Side-chain requirements of a nanobody directed at a DUF1579 protein

The surface covered by the binder consists of strands and adjoining loops of a DUF1579 domain-containing protein from Bacteroidota. It is rich in methionine, whose flexible, nonpolar side chains lie among aromatic, polar and charged residues. The binder is a nanobody of 124 residues that reaches this surface with both its variable loops (CDRs) and its framework. All structures and binding effects described here come from computation, not from measurement.

Target sequence: MKTKTQLLLILLLLSMSRSTFAQNQPSQPDMQAMMANMMPGQVQAMMAKSVGDWKADITMWMDPSQPASKTTAKVRNDMMMDGRYLSTKYTGTMMGKPFEGMGLMAYNNATKMFYSSWVDNMSTGMSQLSGTWKDENKSIELRGVTNDPMSGKDMMMRQVLTFQNDNTQLMEMYMTMNGQEMKTMEIKMTR

Starting nanobody: EVQLVESGGGLVRAGGSLRLSCAASLRILNKGNIDLGWFRQDPGKEREFVAAIPYVGDDTSYPDSVKGRFTISKDNARNAVYLQMNNLKPEDTAVYYCAVTYAASSFFNLFAYWGQGTQVTVSS

Predicted structure:
């Protein structure tokens, strides 16, 4: 008496489980896109072209109304974490004392966003910038906020990285104070 | 507000000495993050670092071109900064600027306030 009813109920439960399970599975194209976003891609390969030792010629407008100051640094670039992140190390002299700084750059393949972090021995803070291609495969524009230690006010930062060729790069830094954007730094990297 | 006024420049013969002074008015909240210093500049060239001393502390710095000949000092009670220049050479001829410098909290962005400058001329 109960055998047909139990069998029907079991088949219904199996049908519901298979249907719900199949509808919740990602498609094969969605799985491929998700896995590809987790692996190093073309942008990471492009960043890897910067690996090696560079000379940095640094120009600083410490006061935008006055002539610039210049210095140099040595720069070592390396890819980390199976080719996912570009690390940068600067060593040089700043104001007559040893200077060192470290940067890390990432590109998220899923969001198509660049991220850049920086620390140095001139302060105790960390710079965090994010942005996108300004000109695809040629230049990157990054933005963030820092604090002016003199006024305590926030300043907007804008960095433009230009890959001029395999052996030259240009970095430009802009800061916004009181509604005015001014170039504060330029770094010419050569090898 | 930062105001800086240099004095003590002039004409001196090679091997001679000069002492530069800078009257500093530092109306700022956080003096622990600033350096006091001297830069110099030839016409048409960029400013060259000469000497620095932190407002808090005594860790002085100099480029090799002046190390051992120039000495920076400060008197915070008088709001003064000094540059003693000994064994002067013709290549030390420049306009000398008193400076207050500080770093933003990121990417070694340096900022400076300058005085108007004082001329130093070293004749052979």
């Amino acid at each position: 008496m109960k055998t047909k009813t139990q069998l029907l109920l079991i088949l219904l439960l199996l049908s519901m489980s298979r249907s719900t399970f199949a509808q919740n599975q990602p498609s094969q194209p969605d799985m491929q896109a998700m896995m590809a976003n987790m692996m190093p891609g073309q942008v990471q390969a492009m960043m890897a072209k910067s690996v090696g030792d560079w000379k940095a010629d640094i120009t600083m407008w410490m006061d935008p109304s006055q002539p610039a100051s210049k210095t140099t640094a040595k720069v070592r670039n390396d890819m980390m974490m199976d080719g996912r992140y570009l690390s940068t190390k600067y060593t040089g002299t700043m104001m007559g004392k040893p200077f060192e700084g470290m940067g890390l750059m990432a590109y998220n393949n899923a969001t198509k966003m660049f991220y850049s972090s920086w620390v140095d021995n001139m302060s105790t803070g960390m710079s965090q910038l994010s942005g996108t291609w300004k000109d695809e495969n040629k230049s990157i524009e990054l933005r963030g906020v820092t604090n002016d230690p003199m006024s305590g006010k926030d300043m907007m930062m804008r960095q433009v990285l230009t890959f001029q060729n395999d052996n030259t790069q240009l970095m430009e830094m802009y800061m916004t104070m009181n509604g005015q954007e001014m170039k504060t730094m330029e770094i010419k990297m050569t090898r | 507000e930062v105001q800086l006024v240099e004095s003590g420049g002039g004409l001196v013969r090679a091997g001679g000495s000069l002492r530069l002074s800078c009257a500093a008015s530092l109306r700022i909240l956080n003096k622990g993050n600033i350096d006091l210093g001297w830069f110099r500049q030839d016409p048409g060239k960029e400013r060259e670092f000469v000497a620095a001393i932190p407002y808090v502390g005594d860790d002085t710095s100099y480029p090799d071109s002046v190390k051992g000949r120039f000495t920076i000092s400060k008197d915070n009670a008088r709001n003064a900064v000094y540059l003693q220049m000994n064994n002067l050479k013709p290549e030390d001829t420049a306009v000398y600027y008193c400076a207050v410098t500080y770093a933003a909290s990121s990417f070694f962005n340096l900022f400076a306030y300058w005085g108007q400058g004082t001329q130093v001329t070293v004749s052979s």

Residues are numbered sequentially along each chain, not by an antibody convention. Replacements are always in the binder, and each design is made from and compared with the running best, initially the starting nanobody.

The first design changes leucine 29 to alanine in CDR1 and is predicted to be neutral. Leu29 has no persistent contact with the target, and the alanine only grazes target Met150, so shortening the side chain appears to cost little. The starting nanobody remains the running best.

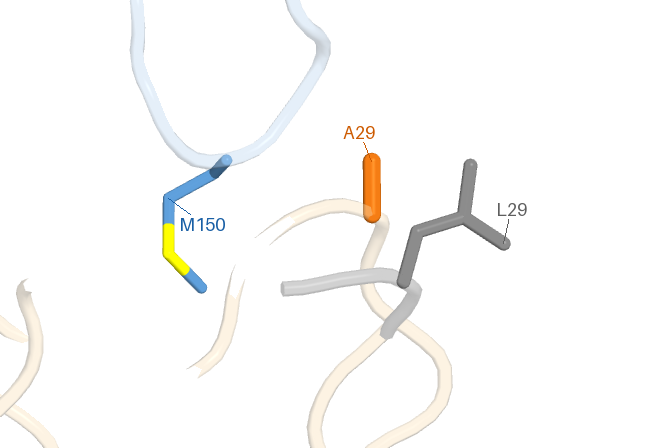
Leucine 29 to alanine near target Met150, with the old side chain gray, the new one orange and target residues blue. In every panel, a dashed line is a polar contact in that particular model; the text follows the consensus of the predictions, so the two can differ.

Changing the neighboring isoleucine 28 to threonine is expected to leave affinity about the same. Ile28 rests against target Met150, whereas the more polar threonine makes no lasting contact. Binder Tyr113 also leaves Met150 and Phe111 leaves target Thr184, but Leu29 moves onto Met150, which may compensate. The replacement is not kept.

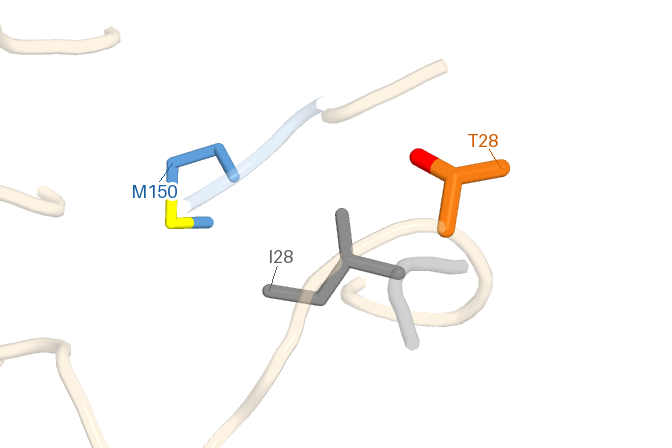
Isoleucine 28 to threonine, shown with target Met150.

In CDR3, serine 106 to isoleucine is predicted to be strongly deleterious. The serine hydrogen-bonds to target Thr146 and lies against Met157; with isoleucine, the complex cannot be modelled with confidence. A bulkier, wholly nonpolar side chain may fit poorly in this partly polar space, although no reliable structure supports that inference. The running best stands.

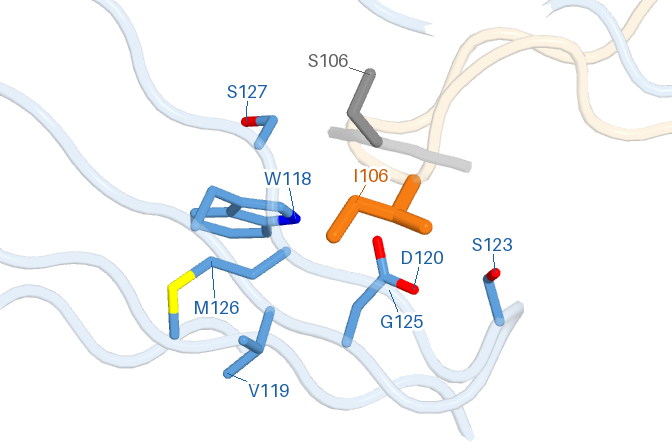
Serine 106 to isoleucine among target Trp118, Asp120, Ser123 and Ser127.

The next design combines isoleucine 28 to arginine, threonine 60 to arginine in CDR2, serine 106 to threonine and leucine 110 to isoleucine in CDR3. Together they are predicted to be neutral. Neither arginine engages the target, and Leu29 again takes over at target Met150. Thr106 lacks the serine's hydrogen bond but fits against target Ser127, Thr146 and Met157, suggesting that this bond is dispensable. Ile110 stays among the target's methionines, keeping Met62 and Met122 and exchanging Met60 for Met94 and Met95. None of these is carried forward.

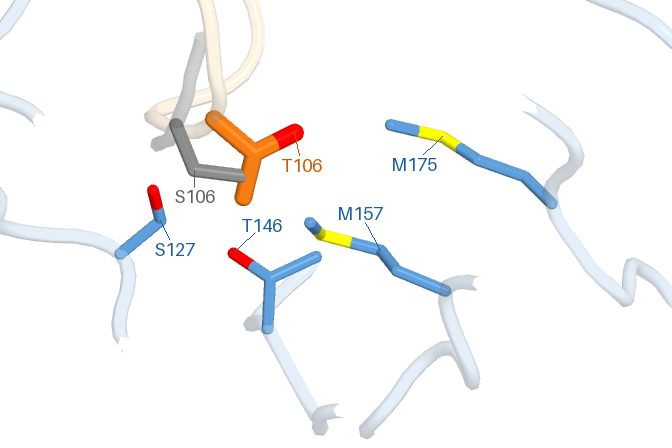
Serine 106 to threonine beside target Ser127, Thr146, Met157 and Met175.

A design with isoleucine 28 to phenylalanine, phenylalanine 107 to leucine, phenylalanine 108 to serine and tyrosine 113 to histidine is expected to reduce affinity greatly. No reliable binding geometry emerges. In the running best, Ile28 and Tyr113 touch target Met150, Phe107 lies against target Trp118, Met171 and Met173, and Phe108 fills a hydrophobic pocket that includes target Ile58, Met94, Phe99 and Trp118. Serine could not fill that pocket, making it a plausible cause, but the effects cannot be separated. The design is set aside.

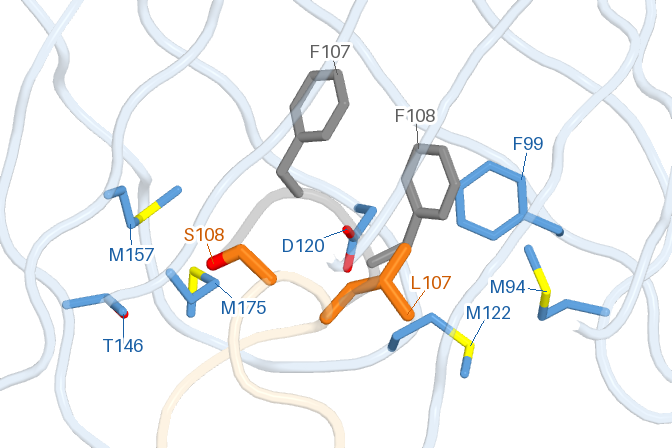
Phenylalanine 108 to serine and phenylalanine 107 to leucine, laid onto the earlier design's pose near target Met94, Phe99, Met122 and Met157.

Phenylalanine 111 to valine, in CDR3, is computed to be unfavorable. The ring covers target Met175 and Thr184, whereas valine touches Met155 instead. Some contacts form elsewhere, but binder Asp59 loses its salt bridge to target Lys97, and Ser61 its hydrogen bond to the backbone of target Met95. A large side chain here may therefore help seat the whole binder, and Phe111 is retained.

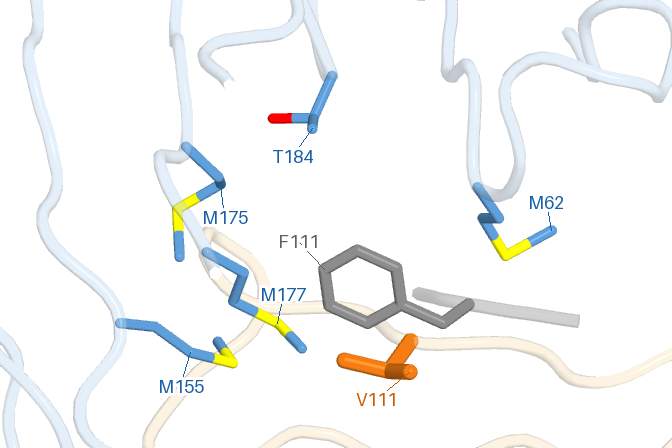
Phenylalanine 111 to valine with target Met155, Met175, Met177 and Thr184.

Changing phenylalanine 107 to methionine is predicted to be neutral. Methionine preserves the contacts with target Trp118, Met171 and Met173 while giving up Met185 and Ile187. A flexible hydrophobic chain can apparently stand in for the ring, and the running best is unchanged.

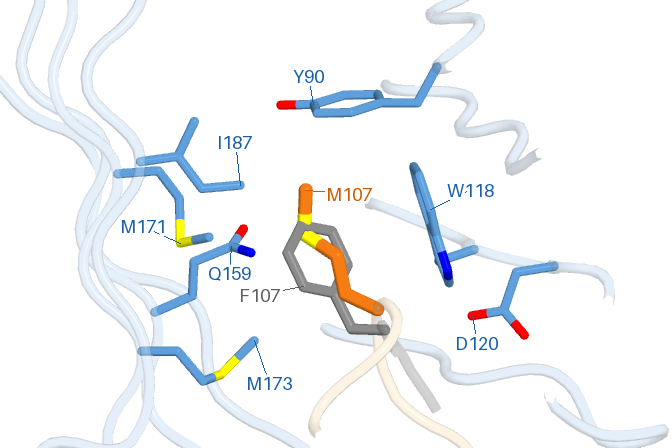
Phenylalanine 107 to methionine near target Trp118, Met171, Met173 and Ile187.

Serine 105 to aspartate, also in CDR3, is expected to enhance affinity. The serine only brushes the target's Ser123 to Met126 loop and Thr146, whereas aspartate hydrogen-bonds to Thr146. A carboxylate plausibly suits this patch of hydroxyl and backbone donors. Binder Ala104 and Arg47 gain backbone hydrogen bonds to target Ser123 and Ala68, respectively, while Ser106 leaves target Met157 and Phe107 shifts into the pocket first held by Phe108. The benefit may thus involve a rearrangement of CDR3. This design becomes the running best.

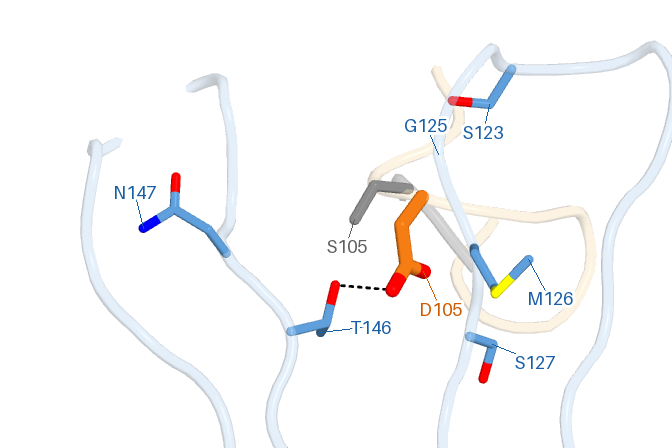
Serine 105 to aspartate beside target Ser123, Gly125, Met126 and Thr146.

With Asp105 in place, isoleucine 28 to threonine is expected to make little difference to affinity. Here the threonine touches target Met150 just as isoleucine does, consistent with a tolerant position. It is not adopted.

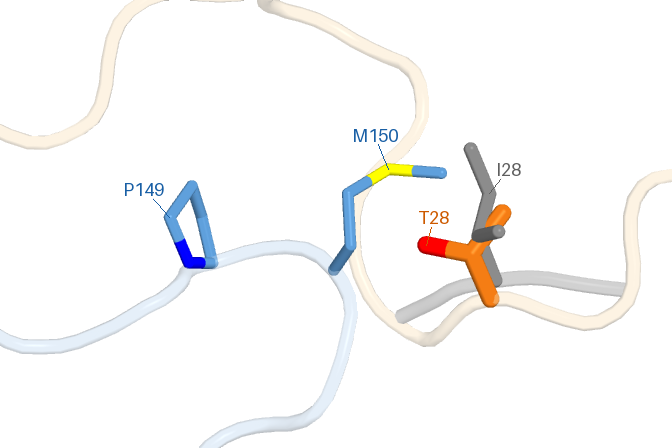
Isoleucine 28 to threonine next to target Pro149 and Met150.

The replacement of phenylalanine 107 to proline is predicted to be deleterious. The ring now occupies the pocket of target Ile58, Met94, Phe99 and Trp118, and its backbone hydrogen-bonds to target Asp120. Proline, which is smaller and has no backbone NH, keeps only the Trp118 contact. Phe108 regains target Ile58 and Asp105 adds hydrogen bonds, but these apparently do not offset the lost packing and the loss of framework contacts with target Met62, Pro67 and Ala68. The Asp105 design remains the running best.

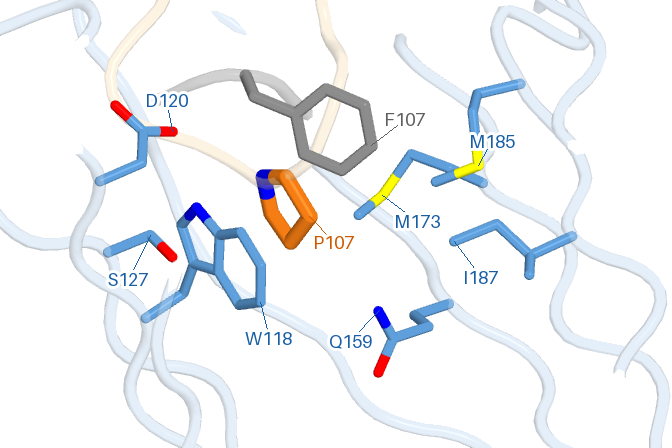
Phenylalanine 107 to proline near target Trp118, Asp120, Met185 and Ile187.

Another design alters CDR3 with alanine 104 to leucine, serine 106 to glycine, phenylalanine 107 to proline and asparagine 109 to glutamine. The combination is computed to be favorable. Leu104 exchanges a backbone hydrogen bond to target Ser123 for packing against Thr146 and Met175. Gly106 forms a backbone hydrogen bond to target Trp118, which the serine only skimmed. Gln109, longer than asparagine, keeps target Met175 and reaches Thr184 with a hydrogen bond. Pro107 again touches only Trp118, while Phe108 gains target Ile58 and Met60, and the Asp105 side chain switches from target Thr146 to Ser123.

Because proline alone is predicted to be deleterious, its effect seems to depend on its neighbors. Glycine beside proline may permit a turn that seats Phe108 well, but no single replacement can be credited. All are carried into the new running best.

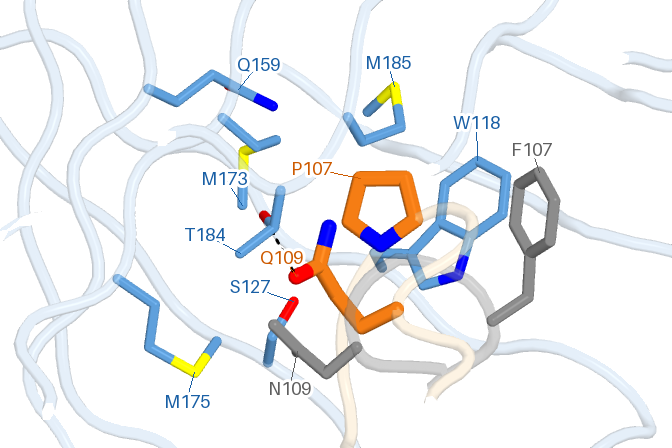
Phenylalanine 107 to proline and asparagine 109 to glutamine, with the old binder laid onto the new pose near target Trp118, Met175 and Thr184.

Combining aspartate 59 to glutamine in CDR2 with threonine 101 to leucine, aspartate 105 to glutamate and tyrosine 113 to leucine in CDR3 is expected to reduce affinity. Uncharged Gln59 loses the salt bridge and backbone hydrogen bond to target Lys97. Leu101 keeps target Met95 but not Met62, and Leu113 scarcely reaches target Met150. Glu105 bonds to the backbone of target Thr124 and Gly125 in place of Ser123. Any of these changes could contribute, and none is kept.

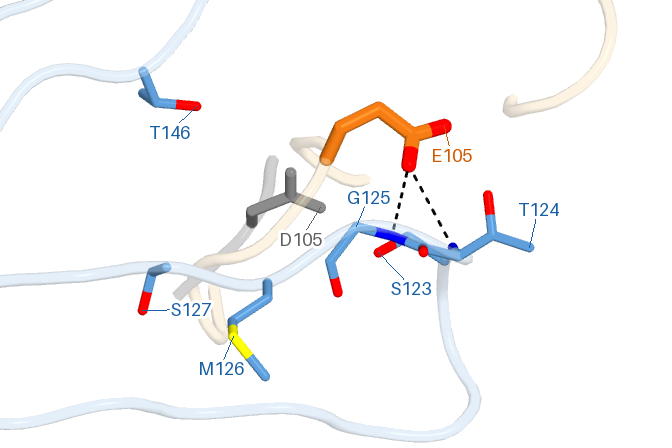
Aspartate 105 to glutamate beside target Ser123, Thr124, Gly125 and Thr146.

Returning leucine 104 to alanine is predicted to be neutral. Alanine makes only glancing contact with target Thr146 and Met175, against which leucine packs. The leucine therefore seems to supply little of the earlier combination's benefit, although it stays in the running best.

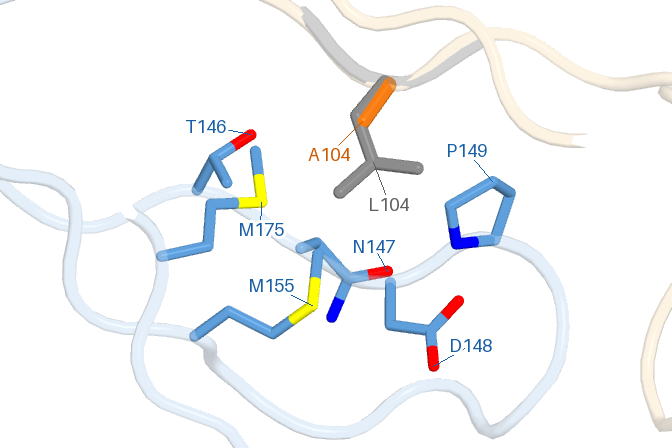
Leucine 104 to alanine near target Thr146, Pro149, Met155 and Met175.

On this remodelled CDR3 background, isoleucine 28 to threonine is predicted to be beneficial. Threonine gives up the isoleucine's contact with target Met150, which binder Leu29 takes up and Tyr113 loses. Much the same exchange accompanies a neutral prediction in the starting nanobody, so the contacts do not explain the gain. Thr28 enters the running best.

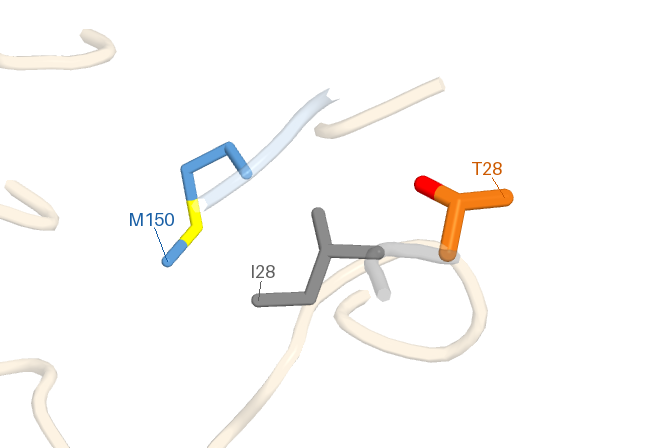
Isoleucine 28 to threonine in the remodelled binder, shown with target Met150.

Alanine 112 to methionine, in CDR3, is computed to be strongly unfavorable. Both residues lie against target Met62 and share a backbone hydrogen bond with it, and methionine also reaches target Met95. Despite this and new contacts from Leu104 and Asp105, binder Phe39 loses target Met62, Glu46 its packing on target Lys70, and Ile34 its contact with target Met150. The longer side chain may crowd the junction of CDR3 and framework, and Ala112 is retained.

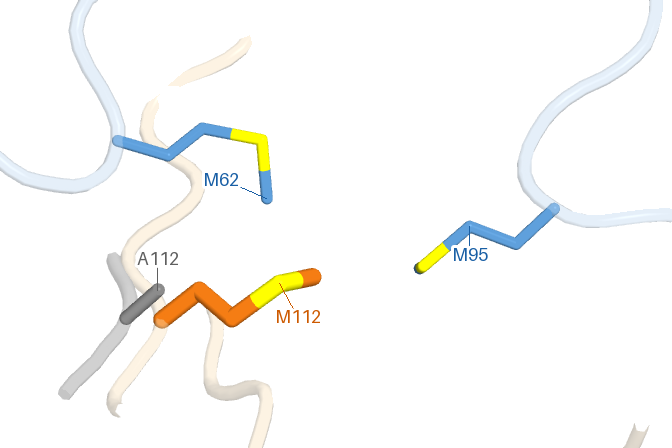
Alanine 112 to methionine beside target Met62 and Met95.

The best design overall thus differs from the start by Thr28, Leu104, Asp105, Gly106, Pro107 and Gln109. Its interface is modelled with confidence, and its affinity is expected to be greatly enhanced over that of the starting nanobody.

Final nanobody: EVQLVESGGGLVRAGGSLRLSCAASLRTLNKGNIDLGWFRQDPGKEREFVAAIPYVGDDTSYPDSVKGRFTISKDNARNAVYLQMNNLKPEDTAVYYCAVTYALDGPFQLFAYWGQGTQVTVSS

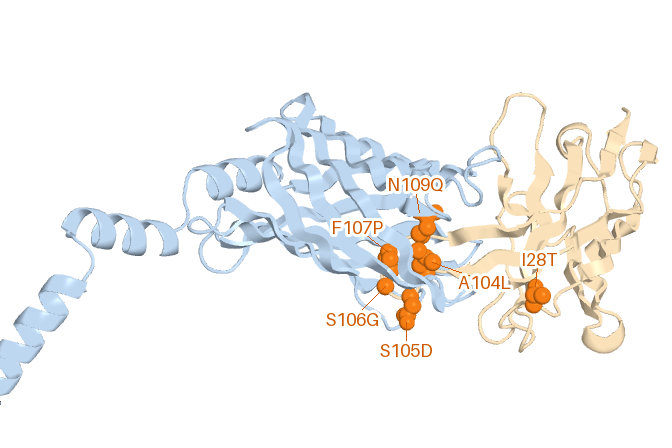
The whole final complex, with the target pale blue, the binder pale orange and side chains that differ from the start as orange spheres.

The predictions favor a binder whose CDR3 presents large hydrophobic side chains to the target's methionine-rich surface. Phe108 fills the pocket of target Ile58, Met94, Phe99 and Trp118, an aliphatic residue at 110 lies among target Met62, Met95 and Met122, and Phe111 covers target Met175 and Thr184. Polar contacts border this core: Asp105 meets target Ser123 and Gly125, Gln109 bonds to target Thr184, and Asp59 and Glu46 pair with target Lys97 and Lys70, although of these only Asp105 is tested alone.

Small residues are preferred at binder positions 106 and 112, whereas positions 28, 29 and 104 appear tolerant. The predictions argue against isoleucine at 106, methionine at 112 and valine at 111, and against sets of replacements that remove the Phe108 ring or the Asp59 charge. They favor proline at 107 only together with changes in the surrounding loop.